Client: The target is thioredoxin-dependent peroxiredoxin: MAPTKLSSGSLLPEFTLPLISGGKVTLGQPQKKGNWQVVFIYRGLHCPICKTYLKKLEDLKGKFPAVGAEIVAVSGDPENKAKKMVEETGSTFPVAYGLSIEQMKELGLYISLPRSKEETDQPFPEPAMFAVNPEGKVQLIDMSNTPFNRSDPEELIDTLKWIQENDYPIRGTYE

The starting minibinder is: QDYRYVVDIPFEQFMEVARDLLRERGRSLDSLSERQRRELIDYYDRYGSSFDYYEFKFWLKQNGF

Computed backbone of the complex, before any changes:
């Protein structure tokens, strides 16, 4: 049975995906002990709003390690499209590609069909953010079915700092 | 709302949408910097084949137009 949304505080499904920079990343597993992993799902190369967002992440990338967080941007795009997104945004942070439809469903993502073949040629995920804590649990979730409503990464950085400094608990766990 | 989503929007129509959206914000095409003009043309070249009015309006706001 496919989930309709991730449970707050559950372990993020662990998917290993290739990086444009070479090598791989495993979602749900921060690479450095004690770090958070912030996973940003974007729609794909066809999305101008996503391009703007990734450029903002590049401007802010140094502030995430300062609060103990690693970041990764992920899409369902094939390698060539994700590479072009990296080139156009100047992204130097990890960018993973090839998230499958089944993986999108396991993450509870909204998935859209292209409005035309001119938009793109495959279904794609709508935006999301998962902040995975050092134990691999999803502590912050932001999920959207439009490119317009996304976590402000500057506010997210402040929130991560505050949560860690104050030991703020995982919320939204009642089922 | 006929221009909400347009496959292969003609350049002249795109520029008219841009002019109208800038005017709503109290600005004109003539007031754009050289960088802003290049970014606007790049937007057309990149996204004009699958043009969404609301995505463009949002993009203008986000990018300081």
């Amino acid at each position: 049975m496919a989930p309709t949304k991730l449970s707050s505080g559950s372990l993020l499904p662990e998917f290993t995906l290739p990086l444009i920079s070479g090598g791989k990343v495993t979602l749900g597993q921060p690479q450095k002990k004690g770090n958070w992993q912030v996973v940003f799902i974007y729609r794909g190369l066809h999305c101008p709003i996503c391009k703007t967002y990734l450029k903002k992440l590049e401007d802010l990338k140094g502030k995430f390690p300062a609060v103990g967080a690693e970041i990764v941007a992920v899409s369902g795009d094939p390698e060539n499209k994700a590479k072009k997104m990296v080139e156009e945004t100047g992204s130097t942070f990890p960018v993973a590609y090839g998230l499958s439809i089944e993986q999108m469903k396991e993450l509870g993502l909204y998935i859209s069909l292209p409005r035309s073949k001119e938009e793109t040629d495959q279904p794609f995920p709508e935006p999301a953010m998962f902040a995975v804590n050092p134990e691999g649990k999803v502590q912050l979730i932001d999920m959207s079915n439009t490119p317009f409503n996304r976590s402000d990464p500057e506010e997210l950085i402040d929130t991560l700092k505050w949560i860690q400094e104050n030991d703020y608990p995982i919320r939204g766990t009642y089922e | 709302q006929d221009y909400r989503y347009v496959v292969d929007i003609p350049f002249e129509q795109f520029m008219e949408v841009a002019r109208d959206l800038l005017r709503e914000r109290g600005r004109s095409l003539d007031s754009l910097s050289e960088r802003q003009r290049r970014e606007l043309i790049d937007y057309y070249d990149r996204y004009g084949s699958s043009f969404d009015y609301y995505e463009f309006k949002f993009w203008l706001k986000q990018n300081g137009f």

Consultant: All structures and binding outcomes here are computed, not measured.

Client: Round 1 makes Y43F, S50F and Q62R in the binder. What happens?

Consultant: The set is predicted to be deleterious, so the start remains the running best. In helix 2, F43 keeps the tyrosine's contact with target P48. In strand 2, F50 adds target R115 to serine's partners, target E118 and E119. In helix 3, R62 only grazes target T52, which glutamine rested against, and that looser fit may contribute.

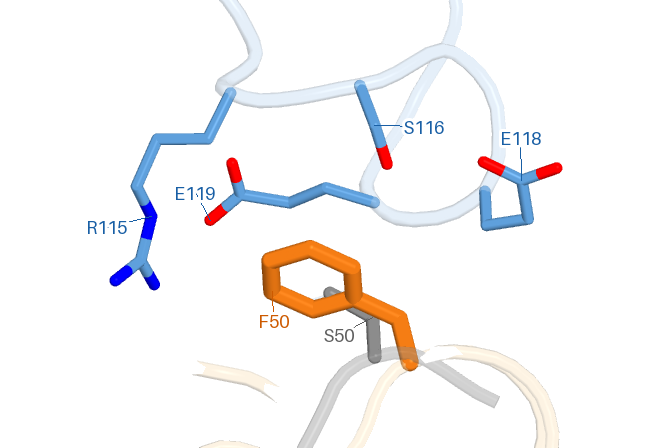
S50F beside target R115, S116, E118 and E119, with the old side chain gray, the new one orange and target residues blue. Here and below, any dashes link polar atoms that lie close in one sampled model; the discussion ignores those that don't recur across predictions.

Client: What about Y43Q, Y47V and E55Y?

Consultant: They are predicted to be strongly deleterious, and no reliable bound arrangement emerges. Both helix 2 tyrosines lie against target P48, while E55 in helix 3 forms a salt bridge with target R43. Aromatic rings pack well against proline, so removing both is a plausible cause.

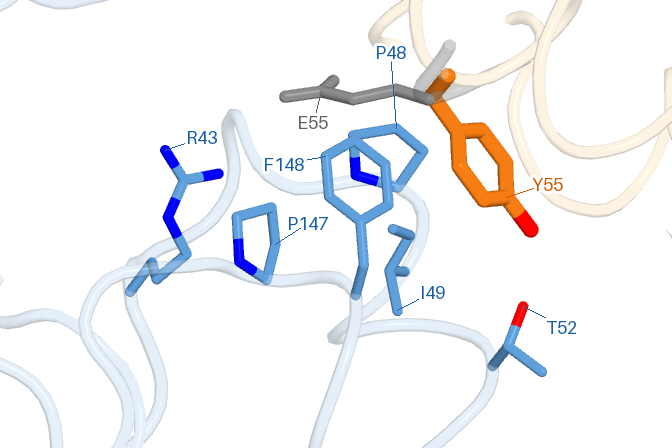
E55Y with target R43, P48, I49 and F148.

Client: And Y47F with D52Y?

Consultant: This pair is predicted to be deleterious. F47 keeps target P48 and adds target H46. In strand 2, Y52 trades aspartate's salt bridge with target R115 for packing and a hydrogen bond to target E119. The new contacts may not repay the lost charge pair.

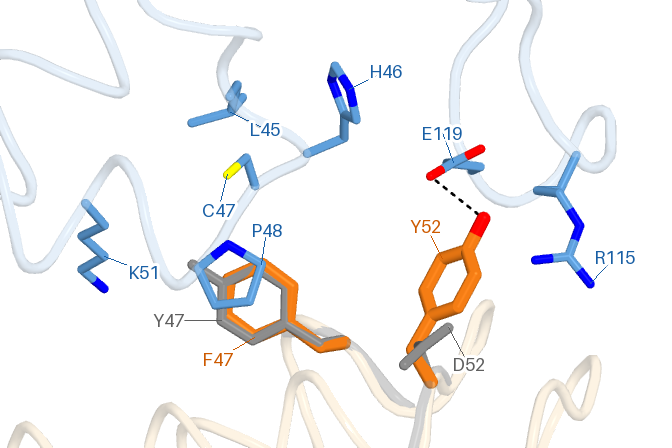
Y47F and D52Y with target H46, P48, R115 and E119.

Client: Round 4 tries V7M and F58M.

Consultant: Together they are predicted to be deleterious. Position 7, in strand 1, switches from target E118 to R115, and binder Y5 loses its hold on target R115 and S116. In helix 3, M58 still touches target I49 and F148, though a flexible chain may fit them less snugly than a ring.

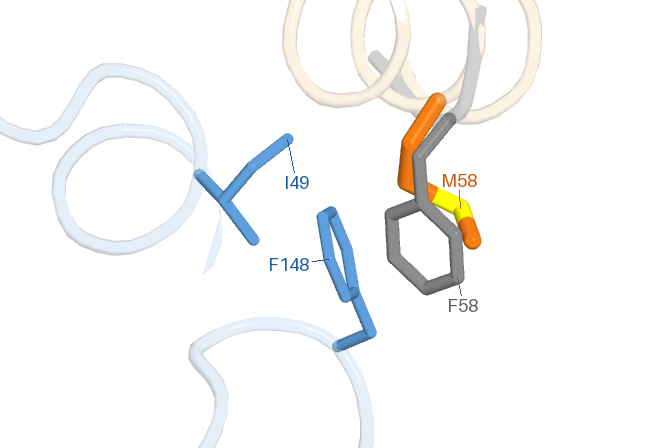
F58M with target I49 and F148.

Client: How do Y5Q, F58M and Q62S fare?

Consultant: The combination is predicted to be strongly deleterious. In strand 1, Y5 lies against target R115 and S116 and hydrogen-bonds to the latter, whereas Q5 finds no stable partner. M58 loses target I49, and the short S62 hardly reaches target T52. Packing thins at all three positions, so none can be singled out.

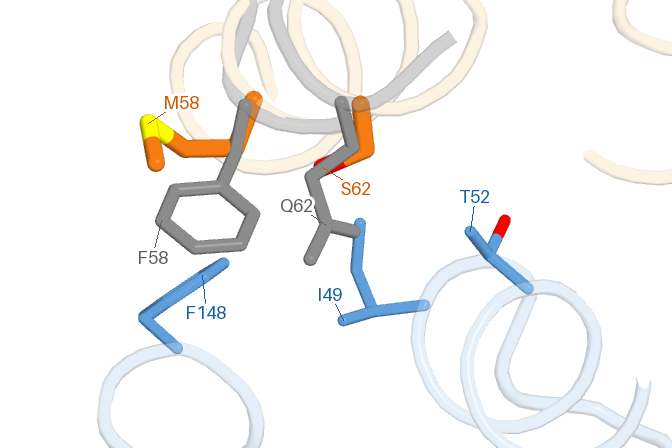
F58M and Q62S with target I49, T52 and F148.

Client: What do Y5D, D52N and E55Q do?

Consultant: They too are predicted to be strongly deleterious, leaving no dependable complex. The ring at position 5 goes, along with the charges that pair with target R115 and R43. Those losses may compound.

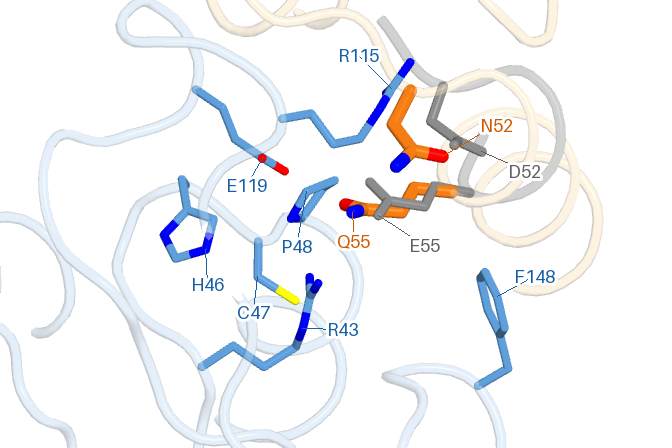
E55Q and D52N with target R43, R115, E119 and F148.

Client: Round 7 brings V7P, R46E and S50A.

Consultant: These are predicted to be neutral, and the start stays the running best. P7 loses valine's contact with target E118, while A50 preserves serine's packing. In helix 2, R46 bridges to target E88; E46 faces that like charge but pairs with target K51 instead. One salt bridge may substitute for the other.

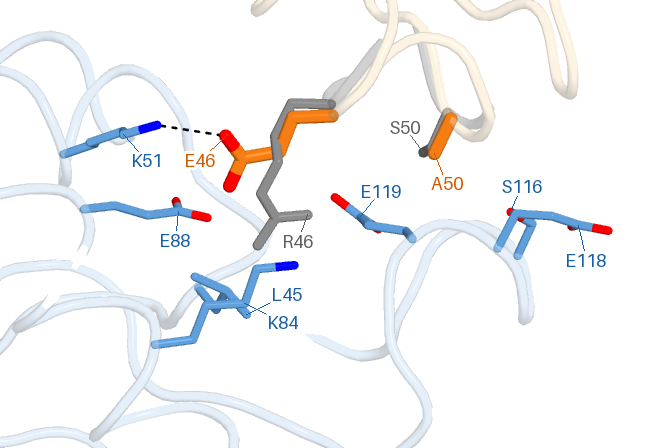
R46E and S50A with target K51, E88, E118 and E119.

Client: What about E55Q with Q62I?

Consultant: This pair is predicted to be beneficial and becomes the running best. Q55 gives up the bridge to target R43 but escapes the like charge of target E119, and it adds target I49 and P147 to its contact with F148. I62 keeps target T52 and gains I49. Uncharged side chains probably suit this hydrophobic patch, though the credit is shared. E55Q was also in round 6, so it cannot guarantee a gain.

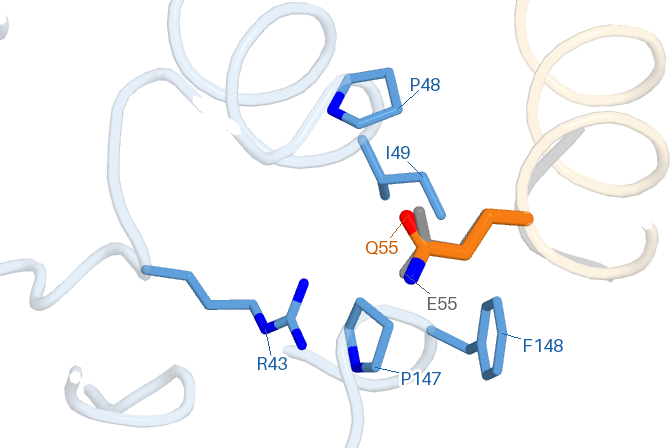
E55Q with target R43, I49, P147 and F148.

Client: Round 9 adds D2W and Y43D to that design.

Consultant: They are predicted to be strongly deleterious, with no trustworthy binding mode. In the running best, the loop residue D2 pairs with target R115 and Y43 covers target P48. The substitutions remove that charge pair and replace a packing ring with an acid, and either could matter.

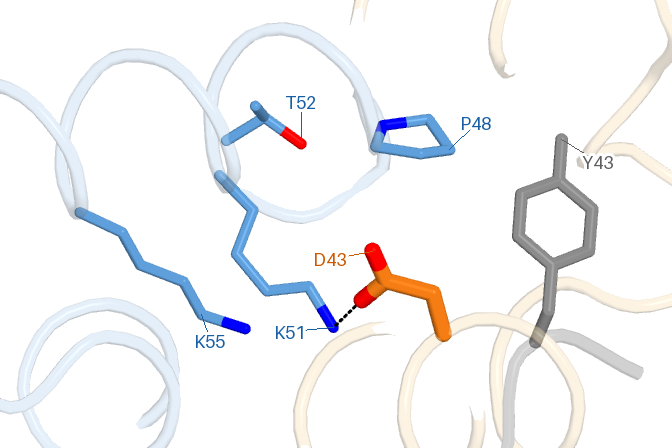
Y43D with target P48, K51, T52 and K55.

Client: And V7A with D52E?

Consultant: The pair is predicted to be strongly deleterious, and the binder's placement becomes uncertain. Alanine offers target E118 less surface than valine, and glutamate keeps the charge facing target R115 but lengthens the reach. Geometry may matter, but the earlier contacts don't explain so large a drop.

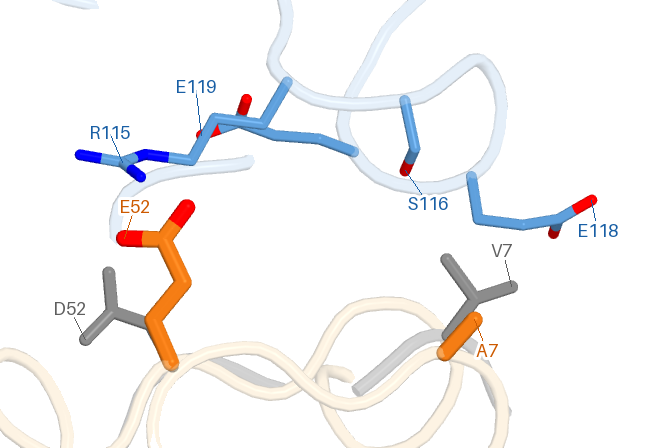
D52E and V7A with target R115, S116, E118 and E119.

Client: How about Y5F and R46N?

Consultant: These are predicted to be deleterious. F5 still lies against target R115 and S116 but lacks the hydroxyl for the hydrogen bond. N46 loses the salt bridge with target E88 and, unlike E46, forms no replacement. Both polar links may count.

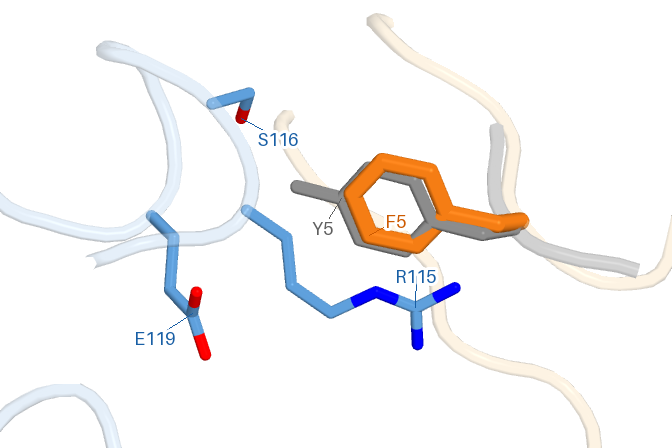
Y5F with target R115, S116 and E119.

Client: Round 12 makes D8N, S50H and Y54M.

Consultant: The trio is predicted to be beneficial and is carried forward as the running best. H50 retains serine's packing on target E118 and E119, adds target H46, and hydrogen-bonds to the backbones of target H46 and E118. In a loop, N8 removes a negative charge near target E118. Position 54, in helix 3, only brushes target F148 before and after. Binder Y47 also gains target C47. Histidine's bridging and the relieved repulsion are likely contributors, though neither is isolated.

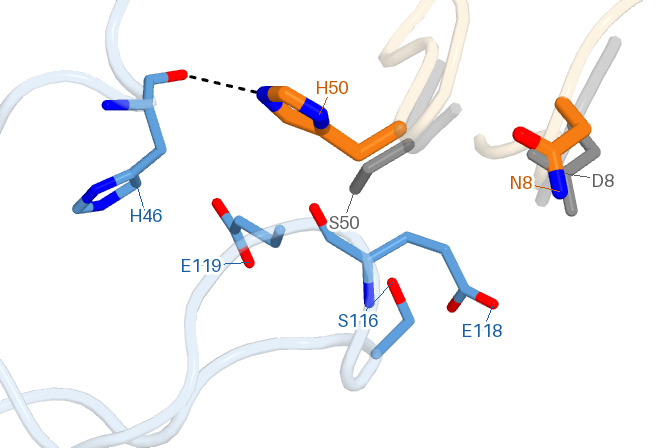
S50H and D8N with target H46, S116, E118 and E119.

Client: What comes of Y5T, Y47Q and D52S?

Consultant: They are predicted to be strongly deleterious, and no convincing complex forms. They remove the ring beside target R115 and S116, the ring across target H46, C47 and P48, and the salt bridge to target R115. Smaller polar side chains probably cannot fill those roles.

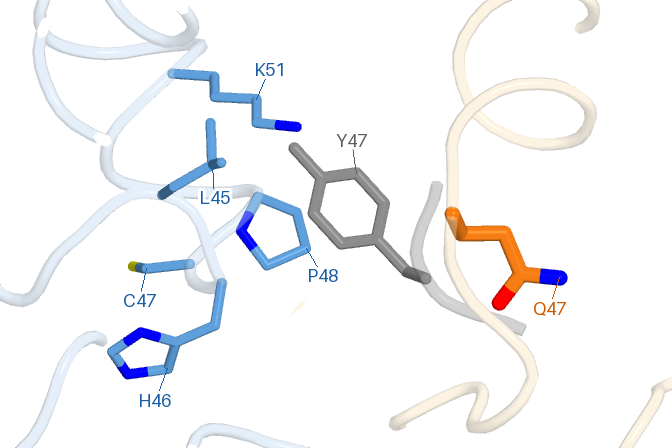
Y47Q with target H46, C47 and P48.

Client: And R46M, D52G and F58Y?

Consultant: This set is predicted to be deleterious. M46 touches target E88 without pairing charges, and G52 loses target R115. Y58 keeps phenylalanine's packing and adds a hydrogen bond to the backbone of target F148, which seems too little to offset the lost salt bridges.

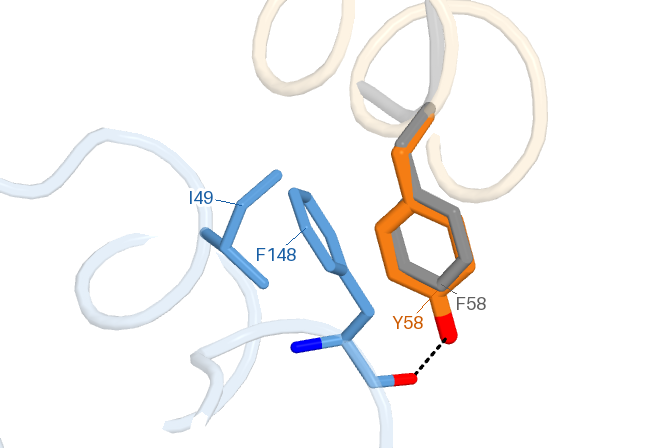
F58Y with target I49 and F148.

Client: Round 15 tries Y47N, H50T and F58V.

Consultant: These are predicted to be strongly deleterious, with no well-defined placement. Each replaces a ring with something smaller, probably weakening the fit against target P48, the backbone at target H46 and E118, and target I49 and F148, respectively.

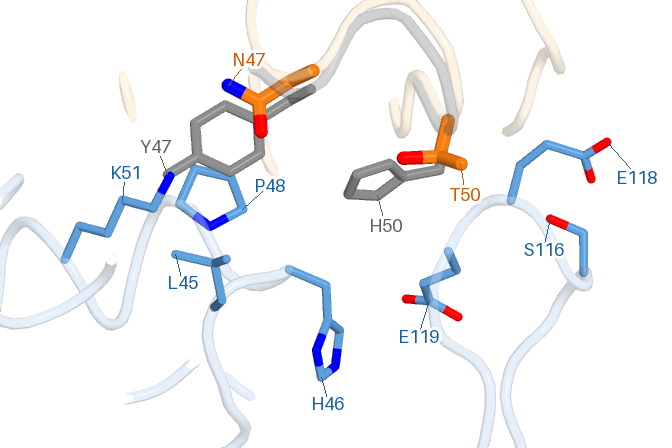
H50T and Y47N with target H46, P48, E118 and E119.

Client: What about Y5F, Y43W and Q55Y?

Consultant: The set is predicted to be strongly deleterious. F5 drops the hydrogen bond to target S116, and binder Y47 loses target C47. Yet W43 still covers target P48, and Y55 adds packing on target R43 and I49 and a hydrogen bond to that arginine. The larger rings may crowd the site, but the contacts don't account for the size of the loss.

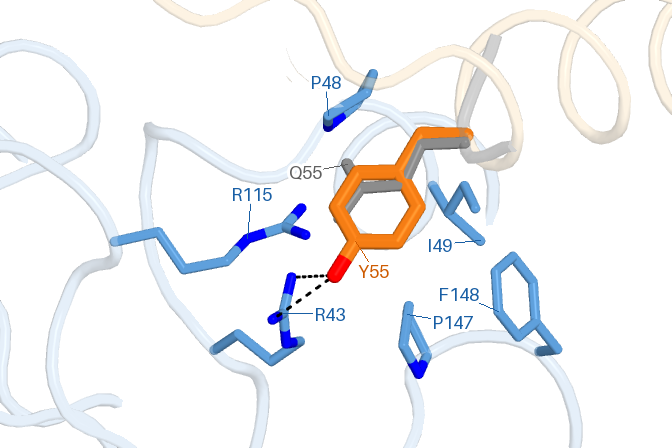
Q55Y with target R43, I49, P147 and F148.

Client: How do Y43R, R46K and N63E fare?

Consultant: They are predicted to be strongly deleterious, and the bound arrangement is unresolved. Target P48 loses a partner ring, lysine shortens the reach toward target E88, and an acid replaces the helix 3 amide that hydrogen-bonds to target T52. Any of these could contribute.

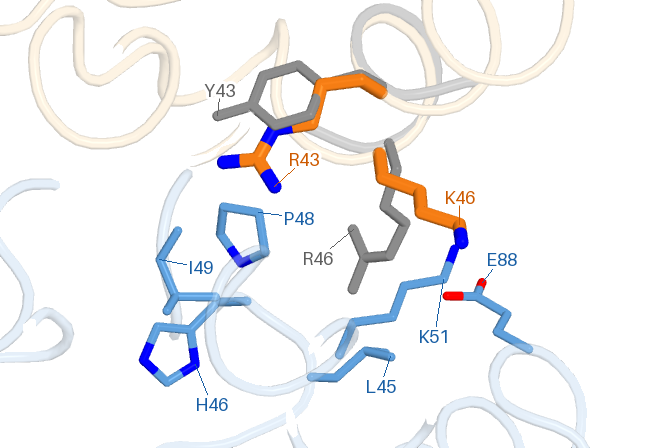
R46K and Y43R, laid onto the earlier design's pose, with target P48, K51 and E88.

Client: And H50Q with N63Y?

Consultant: This pair is predicted to be strongly deleterious. Q50 keeps the hydrogen bond to the backbone of target H46 but loses packing on that residue and the bond to target E118. Y63 scarcely meets target T52, forfeiting asparagine's hydrogen bond. Both sites seem to depend on well-placed polar groups.

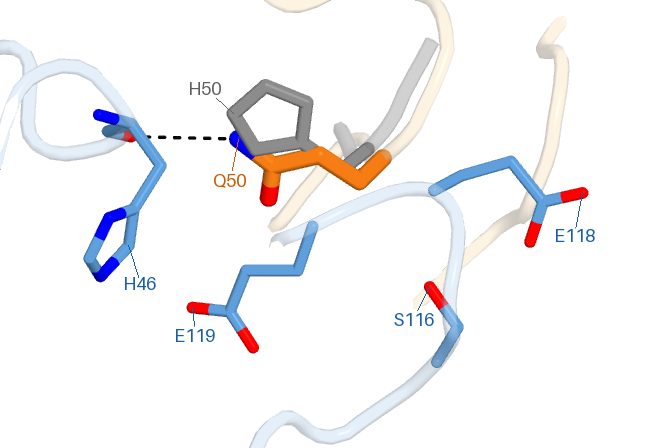
H50Q with target H46, E118 and E119.

Client: Round 19 makes Y5F and H50Y.

Consultant: They are predicted to be deleterious. F5 again lacks the bond to target S116. Y50 keeps histidine's packing and its bond to target H46 but not the one to E118, and binder Y47 loses target H46 and C47. Histidine's compact ring, with its two nitrogens, may span this gap better.

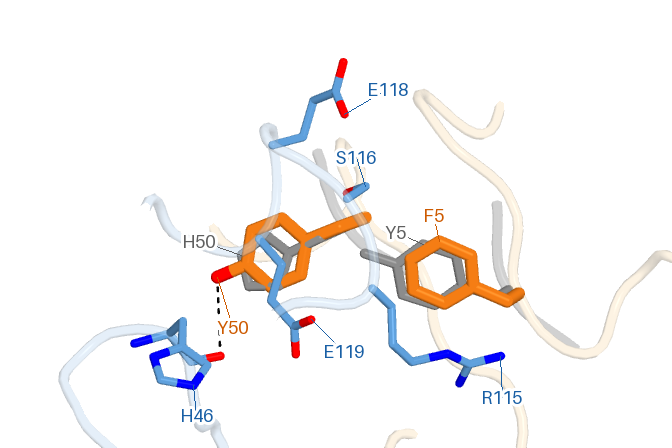
H50Y and Y5F with target H46, R115, S116 and E118.

Client: Which design is best overall?

Consultant: The round 12 design, carrying D8N, S50H, Y54M, E55Q and Q62I, is predicted to be much better than the start, with a confidently modelled interface. Its sequence is: QDYRYVVNIPFEQFMEVARDLLRERGRSLDSLSERQRRELIDYYDRYGSHFDYMQFKFWLKINGF

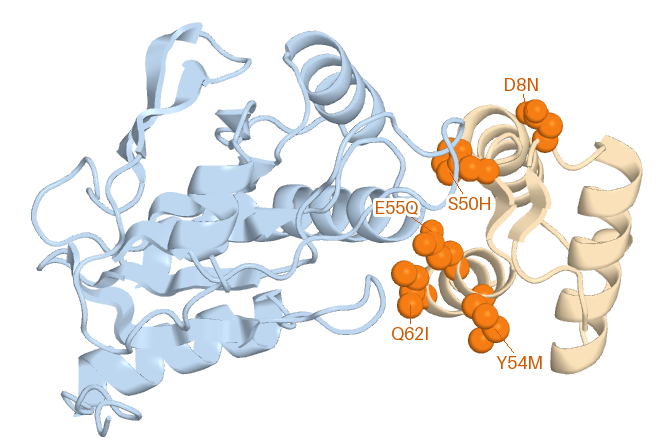
The final complex, with the target pale blue, the binder pale orange and side chains that differ from the start as orange spheres.

Client: What does this target want from a binder?

Consultant: The predictions favor covering its hydrophobic surface. Binder Y43, Y47 and W59, the last never varied, surround target P48. Binder F58 and I62 meet target I49, and an uncharged Q55 rests on target P147 and F148.

They also favor well-placed polar links around that patch: binder H50 to the backbones of target H46 and E118, Y5 to target S116, D52 to target R115, N63 to target T52, and a salt bridge from position 46, here to target E88.

They disfavor replacing the interface rings with small or charged side chains, altering D52, and adding bulk merely to gain contacts, and they hint against acids near target E118 and E119. Because substitutions always come in groups, each single-position preference remains an inference.